Biochemist: The target is a DUF5318 domain-containing protein from Actinomycetota, possibly just one domain of it. Its sequence is: MLATVDYTLAKRALLNDVRTGMTSWTDVCDAHPELMRAAKHVGESSRRDCPVCSKTKLRLVTYVYGDGLREENGRVWPLDVGLSMAADRPGSWCYVVEVCVECQWNHLSEAFVARAV

Our starting minibinder, 75 residues long, is: DMSEFLRNLFDSIDSLEDLRARYRRLRRFERQAEREAERGSGGAARRARAIVNFLEVLLHQLAKYIRFDRRRQQQ

This is the structural model for those sequences.
Amino acid sequence: MLATVDYTLAKRALLNDVRTGMTSWTDVCDAHPELMRAAKHVGESSRRDCPVCSKTKLRLVTYVYGDGLREENGRVWPLDVGLSMAADRPGSWCYVVEVCVECQWNHLSEAFVARAV
Amino acid sequence: DMSEFLRNLFDSIDSLEDLRARYRRLRRFERQAEREAERGSGGAARRARAIVNFLEVLLHQLAKYIRFDRRRQQQ
Repeated sequence: MLATVDYTLAKRALLNDVRTGMTSWTDVCDAHPELMRAAKHVGESSRRDCPVCSKTKLRLVTYVYGDGLREENGRVWPLDVGLSMAADRPGSWCYVVEVCVECQWNHLSEAFVARAV
Repeated sequence: DMSEFLRNLFDSIDSLEDLRARYRRLRRFERQAEREAERGSGGAARRARAIVNFLEVLLHQLAKYIRFDRRRQQQ
């Protein structure tokens, strides 16, 4: 995996604003209903606590998107499956979203192409 | 190309107006996929609907980012 986008700095800045009261918790704990369903039913475990509520571990939801995909396009997949699928289809990307199923915190964690550019 | 746009969706954001422009472009694409889902049947409709759902998740992220960035610039 050579091409990646990492949104950790943006996430930290957003969380800082929530902590200081510049942005309300309701503005960031607003997961889309489809994302919540995916996180609950097919999301994968992570070791990271929710940065907002600290009540549970974040779930990771991986979407795959690309021109070479047909039935698979835009759908949620386990990370390993998504990586394999993207590797078979040049130009396909994995988009990983972290989700708290307790408070609905959600943020894009990273996006990447599965093979070397 | 939509794939290239999505790859760079969160890359090198220059301003609130840049964020809003990306939101509008992504929204147009999502509406196009919605129309395809409505006109299609069977597999084609399911494929278009999956793409709509994915794009809605990304739109939601951009909206959050826009709200966050707007508040920082106003303070």

What is the site like?

Structural biologist: It spans target strands bearing the aromatic Y63, Y65, W93 and Y95, an acidic patch at D27 and D30, and a charged stretch around R70, E71 and R75. All the structures and binding effects here are computed, not measured.

Biochemist: Take R47E/A50S. Binder R47 forms a salt bridge with target E71 beside R70, and binder A50 touches target R75. Is this design predicted to bind more tightly than the start?

Structural biologist: No, far less tightly. Both positions still touch the target, but the bridge is gone. Setting one carboxylate against another probably hurts.

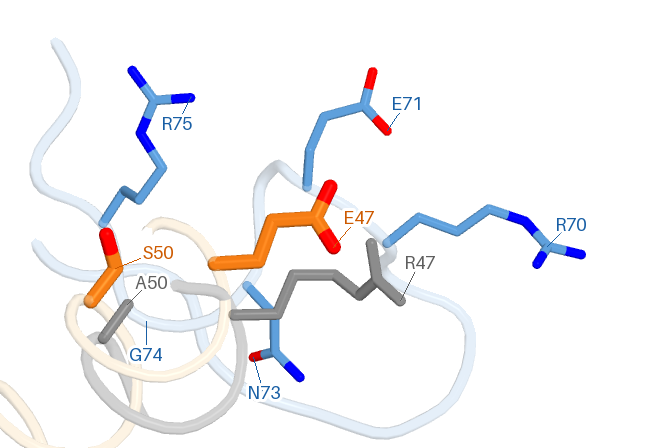
R47E/A50S near target R70, E71 and R75, with old side chains gray, new ones orange and target residues blue. In every panel, a dashed line is a polar contact in that particular model; some don't hold up in repeat predictions, and the text doesn't count them.

Biochemist: Imagine R7Y/R47K/H60N instead. Binder R7 rests on target W93, and binder H60 hydrogen-bonds to the target's D30 backbone. How would affinity compare?

Structural biologist: It is predicted to be roughly unchanged, so the start stays. The tyrosine adds target V5 and V113, the asparagine keeps the hydrogen bond, and the lysine touches only target R70. Gains and losses may cancel.

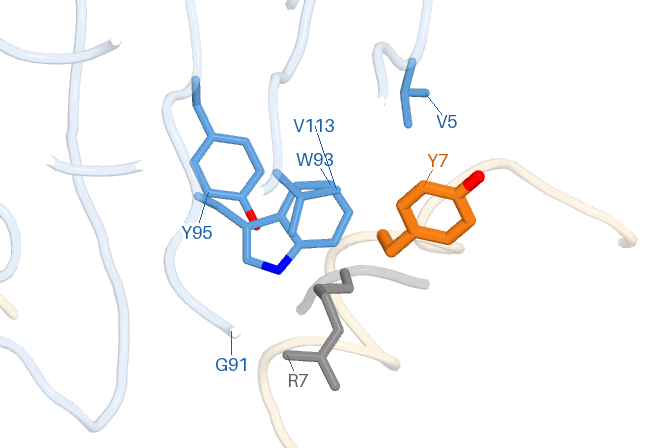
R7Y beside target V5, W93 and V113.

Biochemist: Next is A50Y/K64M. Binder K64 bridges to target D30, hydrogen-bonds to N106 and touches L14 and V28. Tighter or looser?

Structural biologist: Far looser by prediction, with no reliable placement on the target. Methionine cannot make lysine's salt bridge, though the bulky tyrosine could also be responsible.

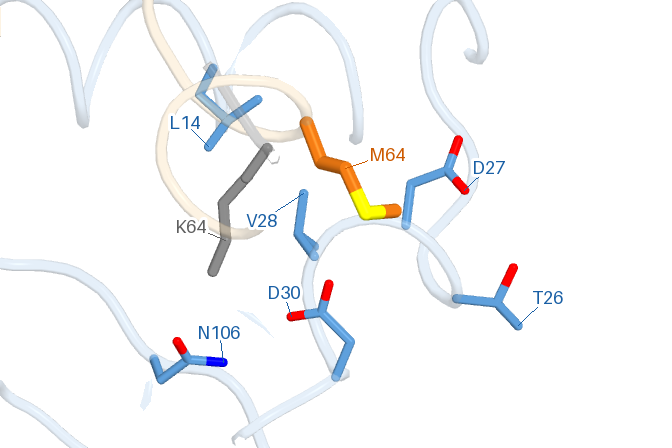
K64M near target V28, D30 and N106, with the variant laid onto the earlier design's pose.

Biochemist: Binder F54 nestles among target Y63, Y65, G74 and Y95, while binder Q61 hydrogen-bonds to target N106 and L108. True or false: F54Y/Q61A would outperform the start?

Structural biologist: False; it is predicted to underperform badly, and its pose is uncertain. The added hydroxyl may not fit the pocket, and alanine gives up the side-chain hydrogen bonds.

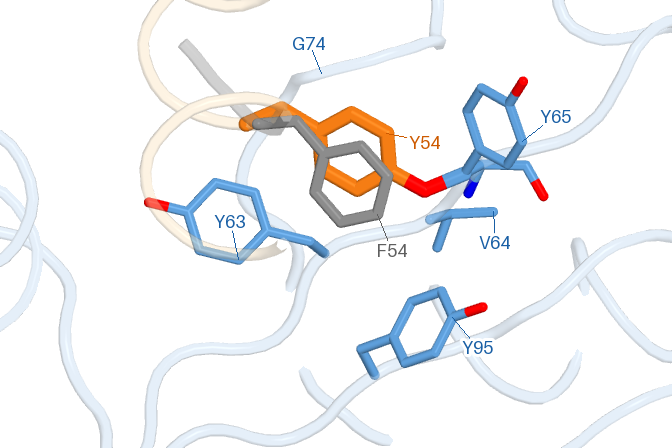
F54Y among target Y63, Y65, G74 and Y95.

Biochemist: Does L6F/A50L enhance affinity? Binder L6 lies against target Y65 and Y95.

Structural biologist: No, predicted affinity is diminished. The phenylalanine adds target W93 and the leucine keeps R75, but binder R7 loses W93 and binder Q61 a hydrogen bond. Extra bulk may shift the fit.

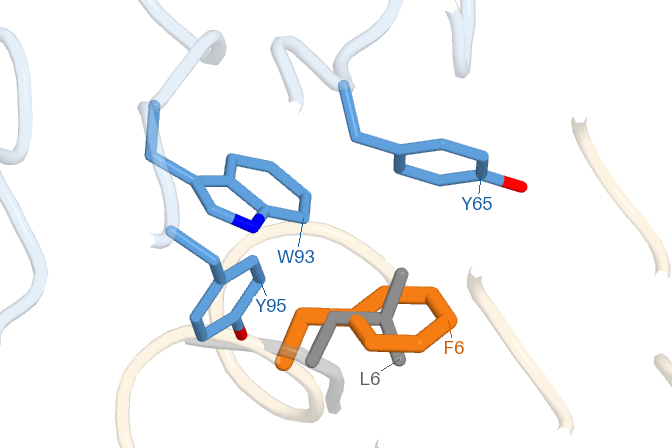
L6F beside target Y65, W93 and Y95.

Biochemist: What happens with R47E/I51L? Binder R47 has its bridge, and binder I51 touches target Y65 and N73.

Structural biologist: Predicted affinity falls. The leucine retains only Y65, and binder R67 loses its bridge to target D30. Glutamate beside target E71 is again a suspect.

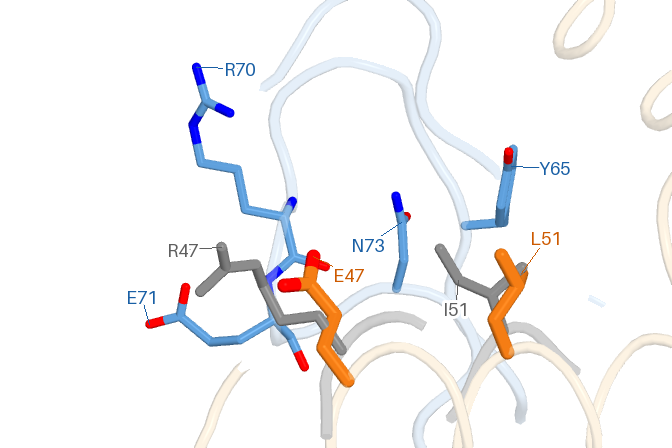
R47E/I51L near target Y65, R70, E71 and N73.

Biochemist: F54Y/K64Q changes the binder's pocket ring and the lysine paired with target D30. Does it bind more tightly?

Structural biologist: No, much less tightly in the prediction, and no dependable pose emerges. Either the hydroxyl or the lost charge could explain that.

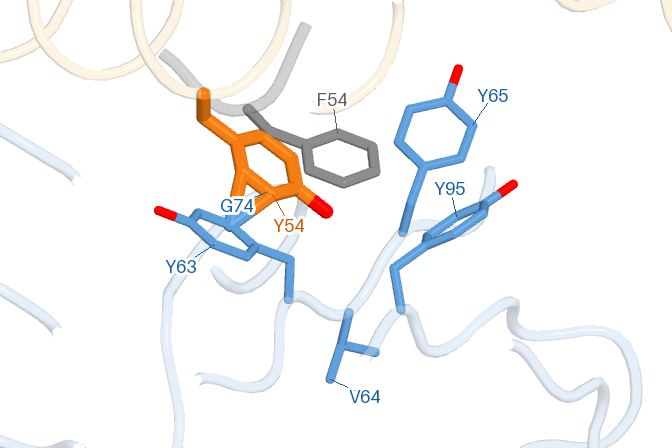
F54Y with target Y63, Y65 and Y95.

Biochemist: Suppose the change is F54Y/R71A, where binder R71 forms a salt bridge with target D27. How does affinity compare?

Structural biologist: It is predicted to be far lower, again without a trustworthy pose. Tyrosine is common to these unplaced F54Y designs, which suggests the pocket dislikes it, though it never appears alone.

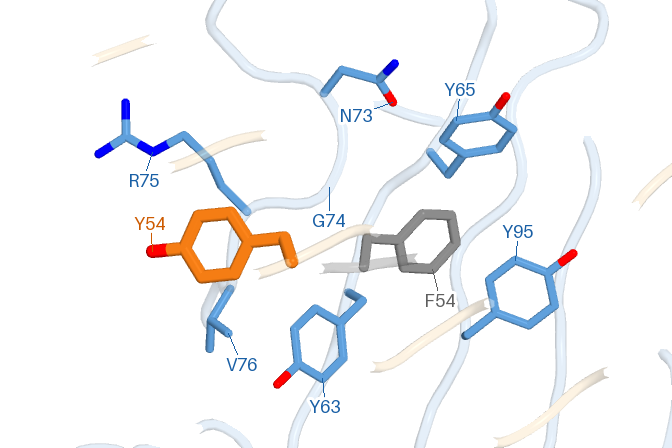
F54Y near target Y63, Y65, G74 and Y95.

Biochemist: Now A50S/H60I, at the binder residues touching target R75 and the D30 backbone. Tighter or looser than the start?

Structural biologist: Tighter, as modelled, and this becomes the best design so far. The serine only grazes the target. The isoleucine trades the hydrogen bond for packing against target D30 and H32, so nonpolar contact may suit that spot, although the substitutions share the credit.

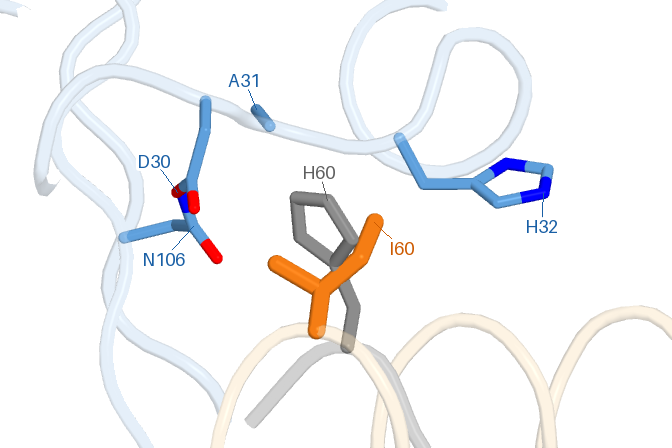
H60I beside target D30 and H32.

Biochemist: On that design, consider S3A/I51L/F68L. Binder S3 skims target W93, binder I51 touches target N73, and binder F68 meets target L14 and D17. True or false: it would do better?

Structural biologist: False; the prediction is a tie, so these are not kept. The alanine and leucine 51 reach target Y65, while leucine 68 trades target L14 for M22 and T23. These positions seem accommodating.

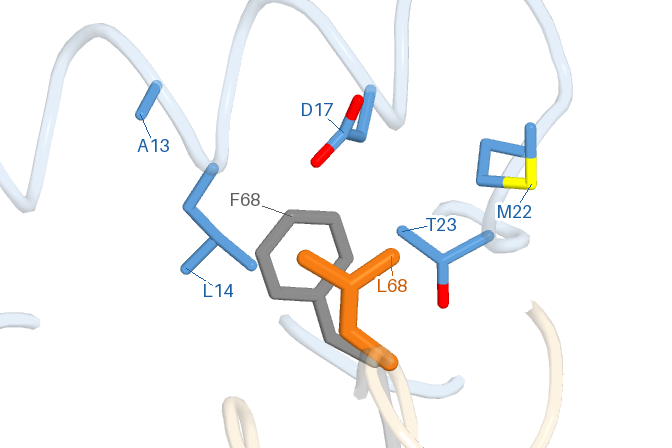
F68L near target L14, D17, M22 and T23.

Biochemist: Does R7F/Q61F enhance affinity? Binder R7 touches target V5 and W93, and binder Q61 still hydrogen-bonds to target N106 and L108.

Structural biologist: No, it is computed to be diminished. The ring at 7 meets target W93 and V113. The ring at 61 adds target V97 but loses the hydrogen bonds, which packing probably cannot replace.

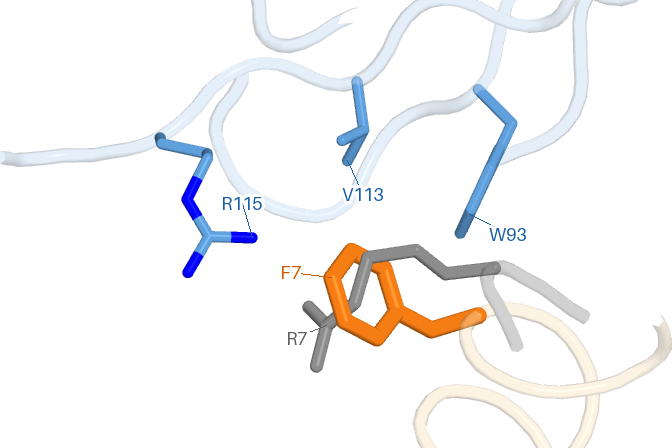
R7F near target W93 and V113, with the old binder laid onto the new pose.

Biochemist: What about F29L/G43E/R72H? Binder F29 touches target Y65, binder G43 brushes target E71, and binder R72 bridges to target D17.

Structural biologist: Predicted affinity rises, making this the best design so far. The leucine has no consistent target contact, the histidine meets target M22, and the glutamate bridges to target R75. That charge pair plausibly helps, but its effect isn't isolated.

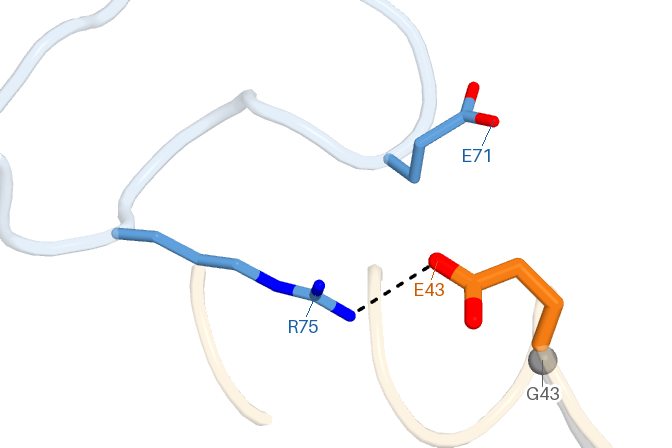
G43E beside target E71 and R75.

Biochemist: From there, take M2L/R47E. Binder M2 touches target Y65, and binder R47 now touches only target R70. Does it bind more tightly?

Structural biologist: No, less tightly by prediction. The leucine keeps Y65, and the glutamate even bridges to R70. Binder N53 loses target E34, but the contacts don't really explain the drop.

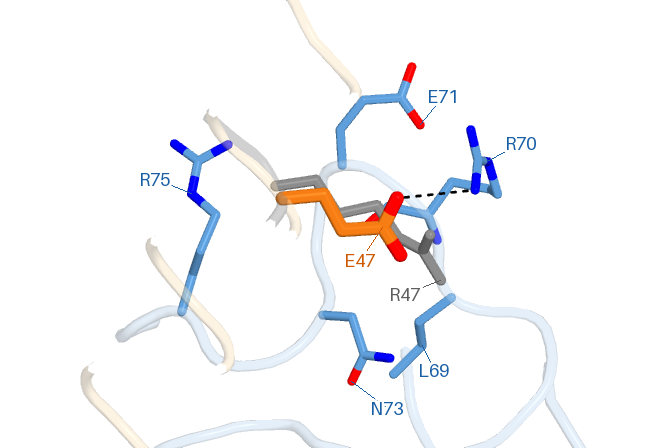
R47E near target R70 and E71.

Biochemist: Imagine S12P/E43G/F54M. Binder S12 has no lasting target contact, E43 makes the new bridge, and F54 fills the pocket. How would it compare with the best design so far?

Structural biologist: Its predicted affinity is far lower. The bridge disappears, and the proline stays off the target. Methionine touches the same pocket residues, but may fit them less well than a flat ring.

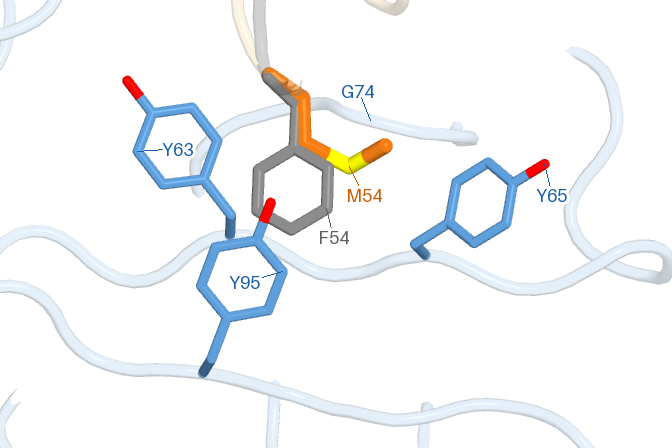
F54M among target Y63, Y65, G74 and Y95.

Biochemist: In S3A/F10V/F54M, the binder's old S3 touches target G91 and W93, and its F10 meets target Y7, A10, H107 and L108. Tighter or looser?

Structural biologist: Predicted to be much looser, with no settled pose. Giving up both rings probably removes too much hydrophobic support.

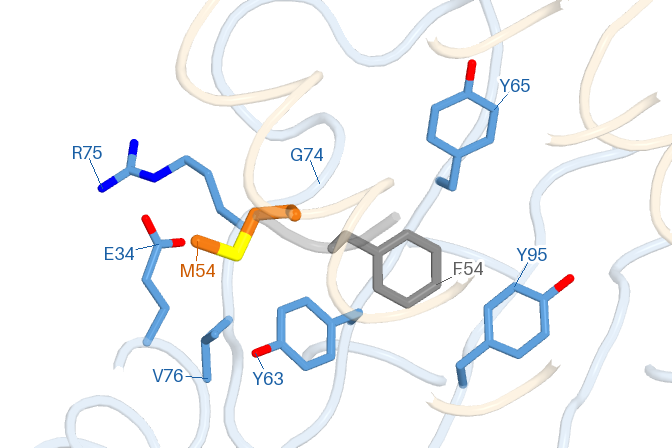
F54M near target Y63, Y65 and Y95.

Biochemist: True or false: F10D/I51Q/E56Q would outperform the best design so far? Besides the F10 contacts, binder I51 touches target Y65 and N73, and binder E56 hydrogen-bonds to target H32.

Structural biologist: False; it is expected to underperform. Glutamine 56 keeps its bond, but glutamine 51 loses target Y65, and the aspartate merely grazes target W93. The binder's first helix shifts its contacts, perhaps for want of its hydrophobic anchor.

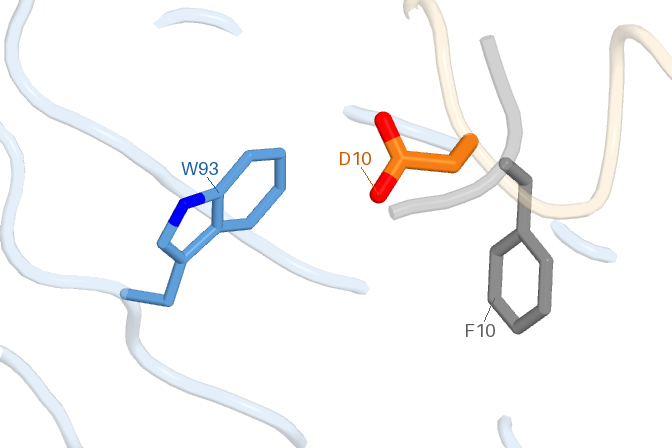
F10D near target W93, with the old binder laid onto the new pose.

Biochemist: Does R47E/I51L enhance affinity in this newer design, where binder R47 touches target R70 and binder I51 touches target Y65 and N73?

Structural biologist: No, predicted affinity is diminished. The glutamate sits against target E71, and the leucine loses N73. Since I51L also appears in a tie, the charge reversal is the likelier cause.

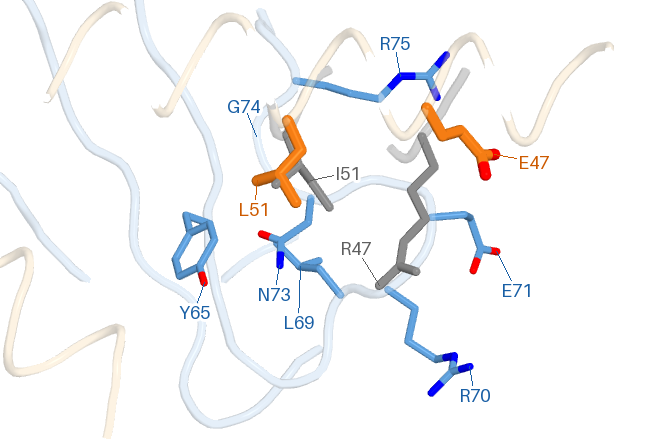
R47E/I51L beside target Y65, R70, E71 and N73.

Biochemist: What happens with E56K/V57T? Binder E56 hydrogen-bonds to target H32, and binder V57 lies against target H32 and L35.

Structural biologist: Predicted affinity falls sharply. The lysine touches H32 without the bond, and the threonine only skims target L35, Y63 and V97. A hydroxyl probably suits that nonpolar patch poorly, though either substitution could be responsible.

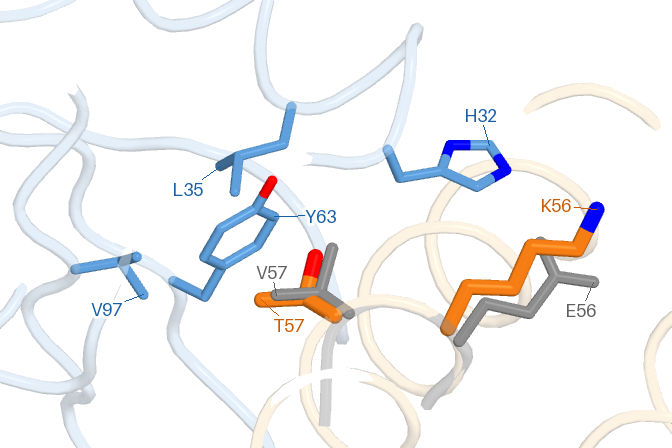
E56K/V57T near target H32, L35, Y63 and V97.

Biochemist: Which design is best overall?

Structural biologist: The one carrying F29L/G43E/A50S/H60I/R72H, predicted to bind far better than the start, with a confidently modelled interface: DMSEFLRNLFDSIDSLEDLRARYRRLRRLERQAEREAERGSGEAARRARSIVNFLEVLLIQLAKYIRFDRRHQQQ

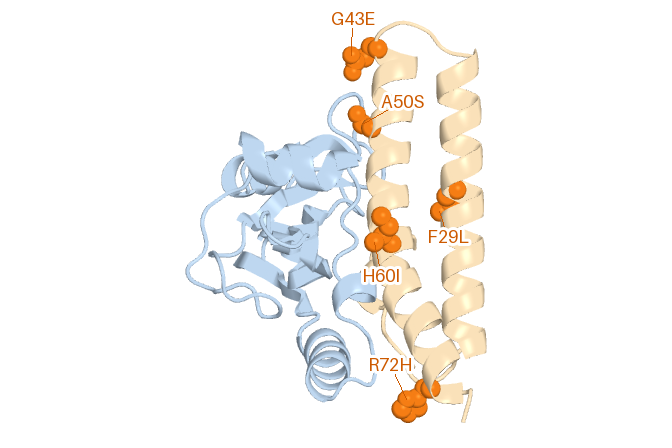
The final complex, with the target pale blue, the binder pale orange and side chains that differ from the start as orange spheres.

Biochemist: So what does this target want from a binder?

Structural biologist: The predictions favor a hydrophobic center: phenylalanine at binder 54 among the target's tyrosines, another at 10 against target Y7 and L108, and nonpolar side chains at 51, 57 and 60. Around it, they favor binder Q61 hydrogen-bonding to target N106 and L108, binder E56 to target H32, and binder K64, R67 and R71 facing target D27 and D30. Near target R75, they favor glutamate at 43 and a small residue at 50.

They disfavor glutamate at binder 47, bulk at 50, a polar residue at 57, and replacing binder F10, F54, Q61 or K64. Because the substitutions all come in combinations, each single-position preference remains an inference.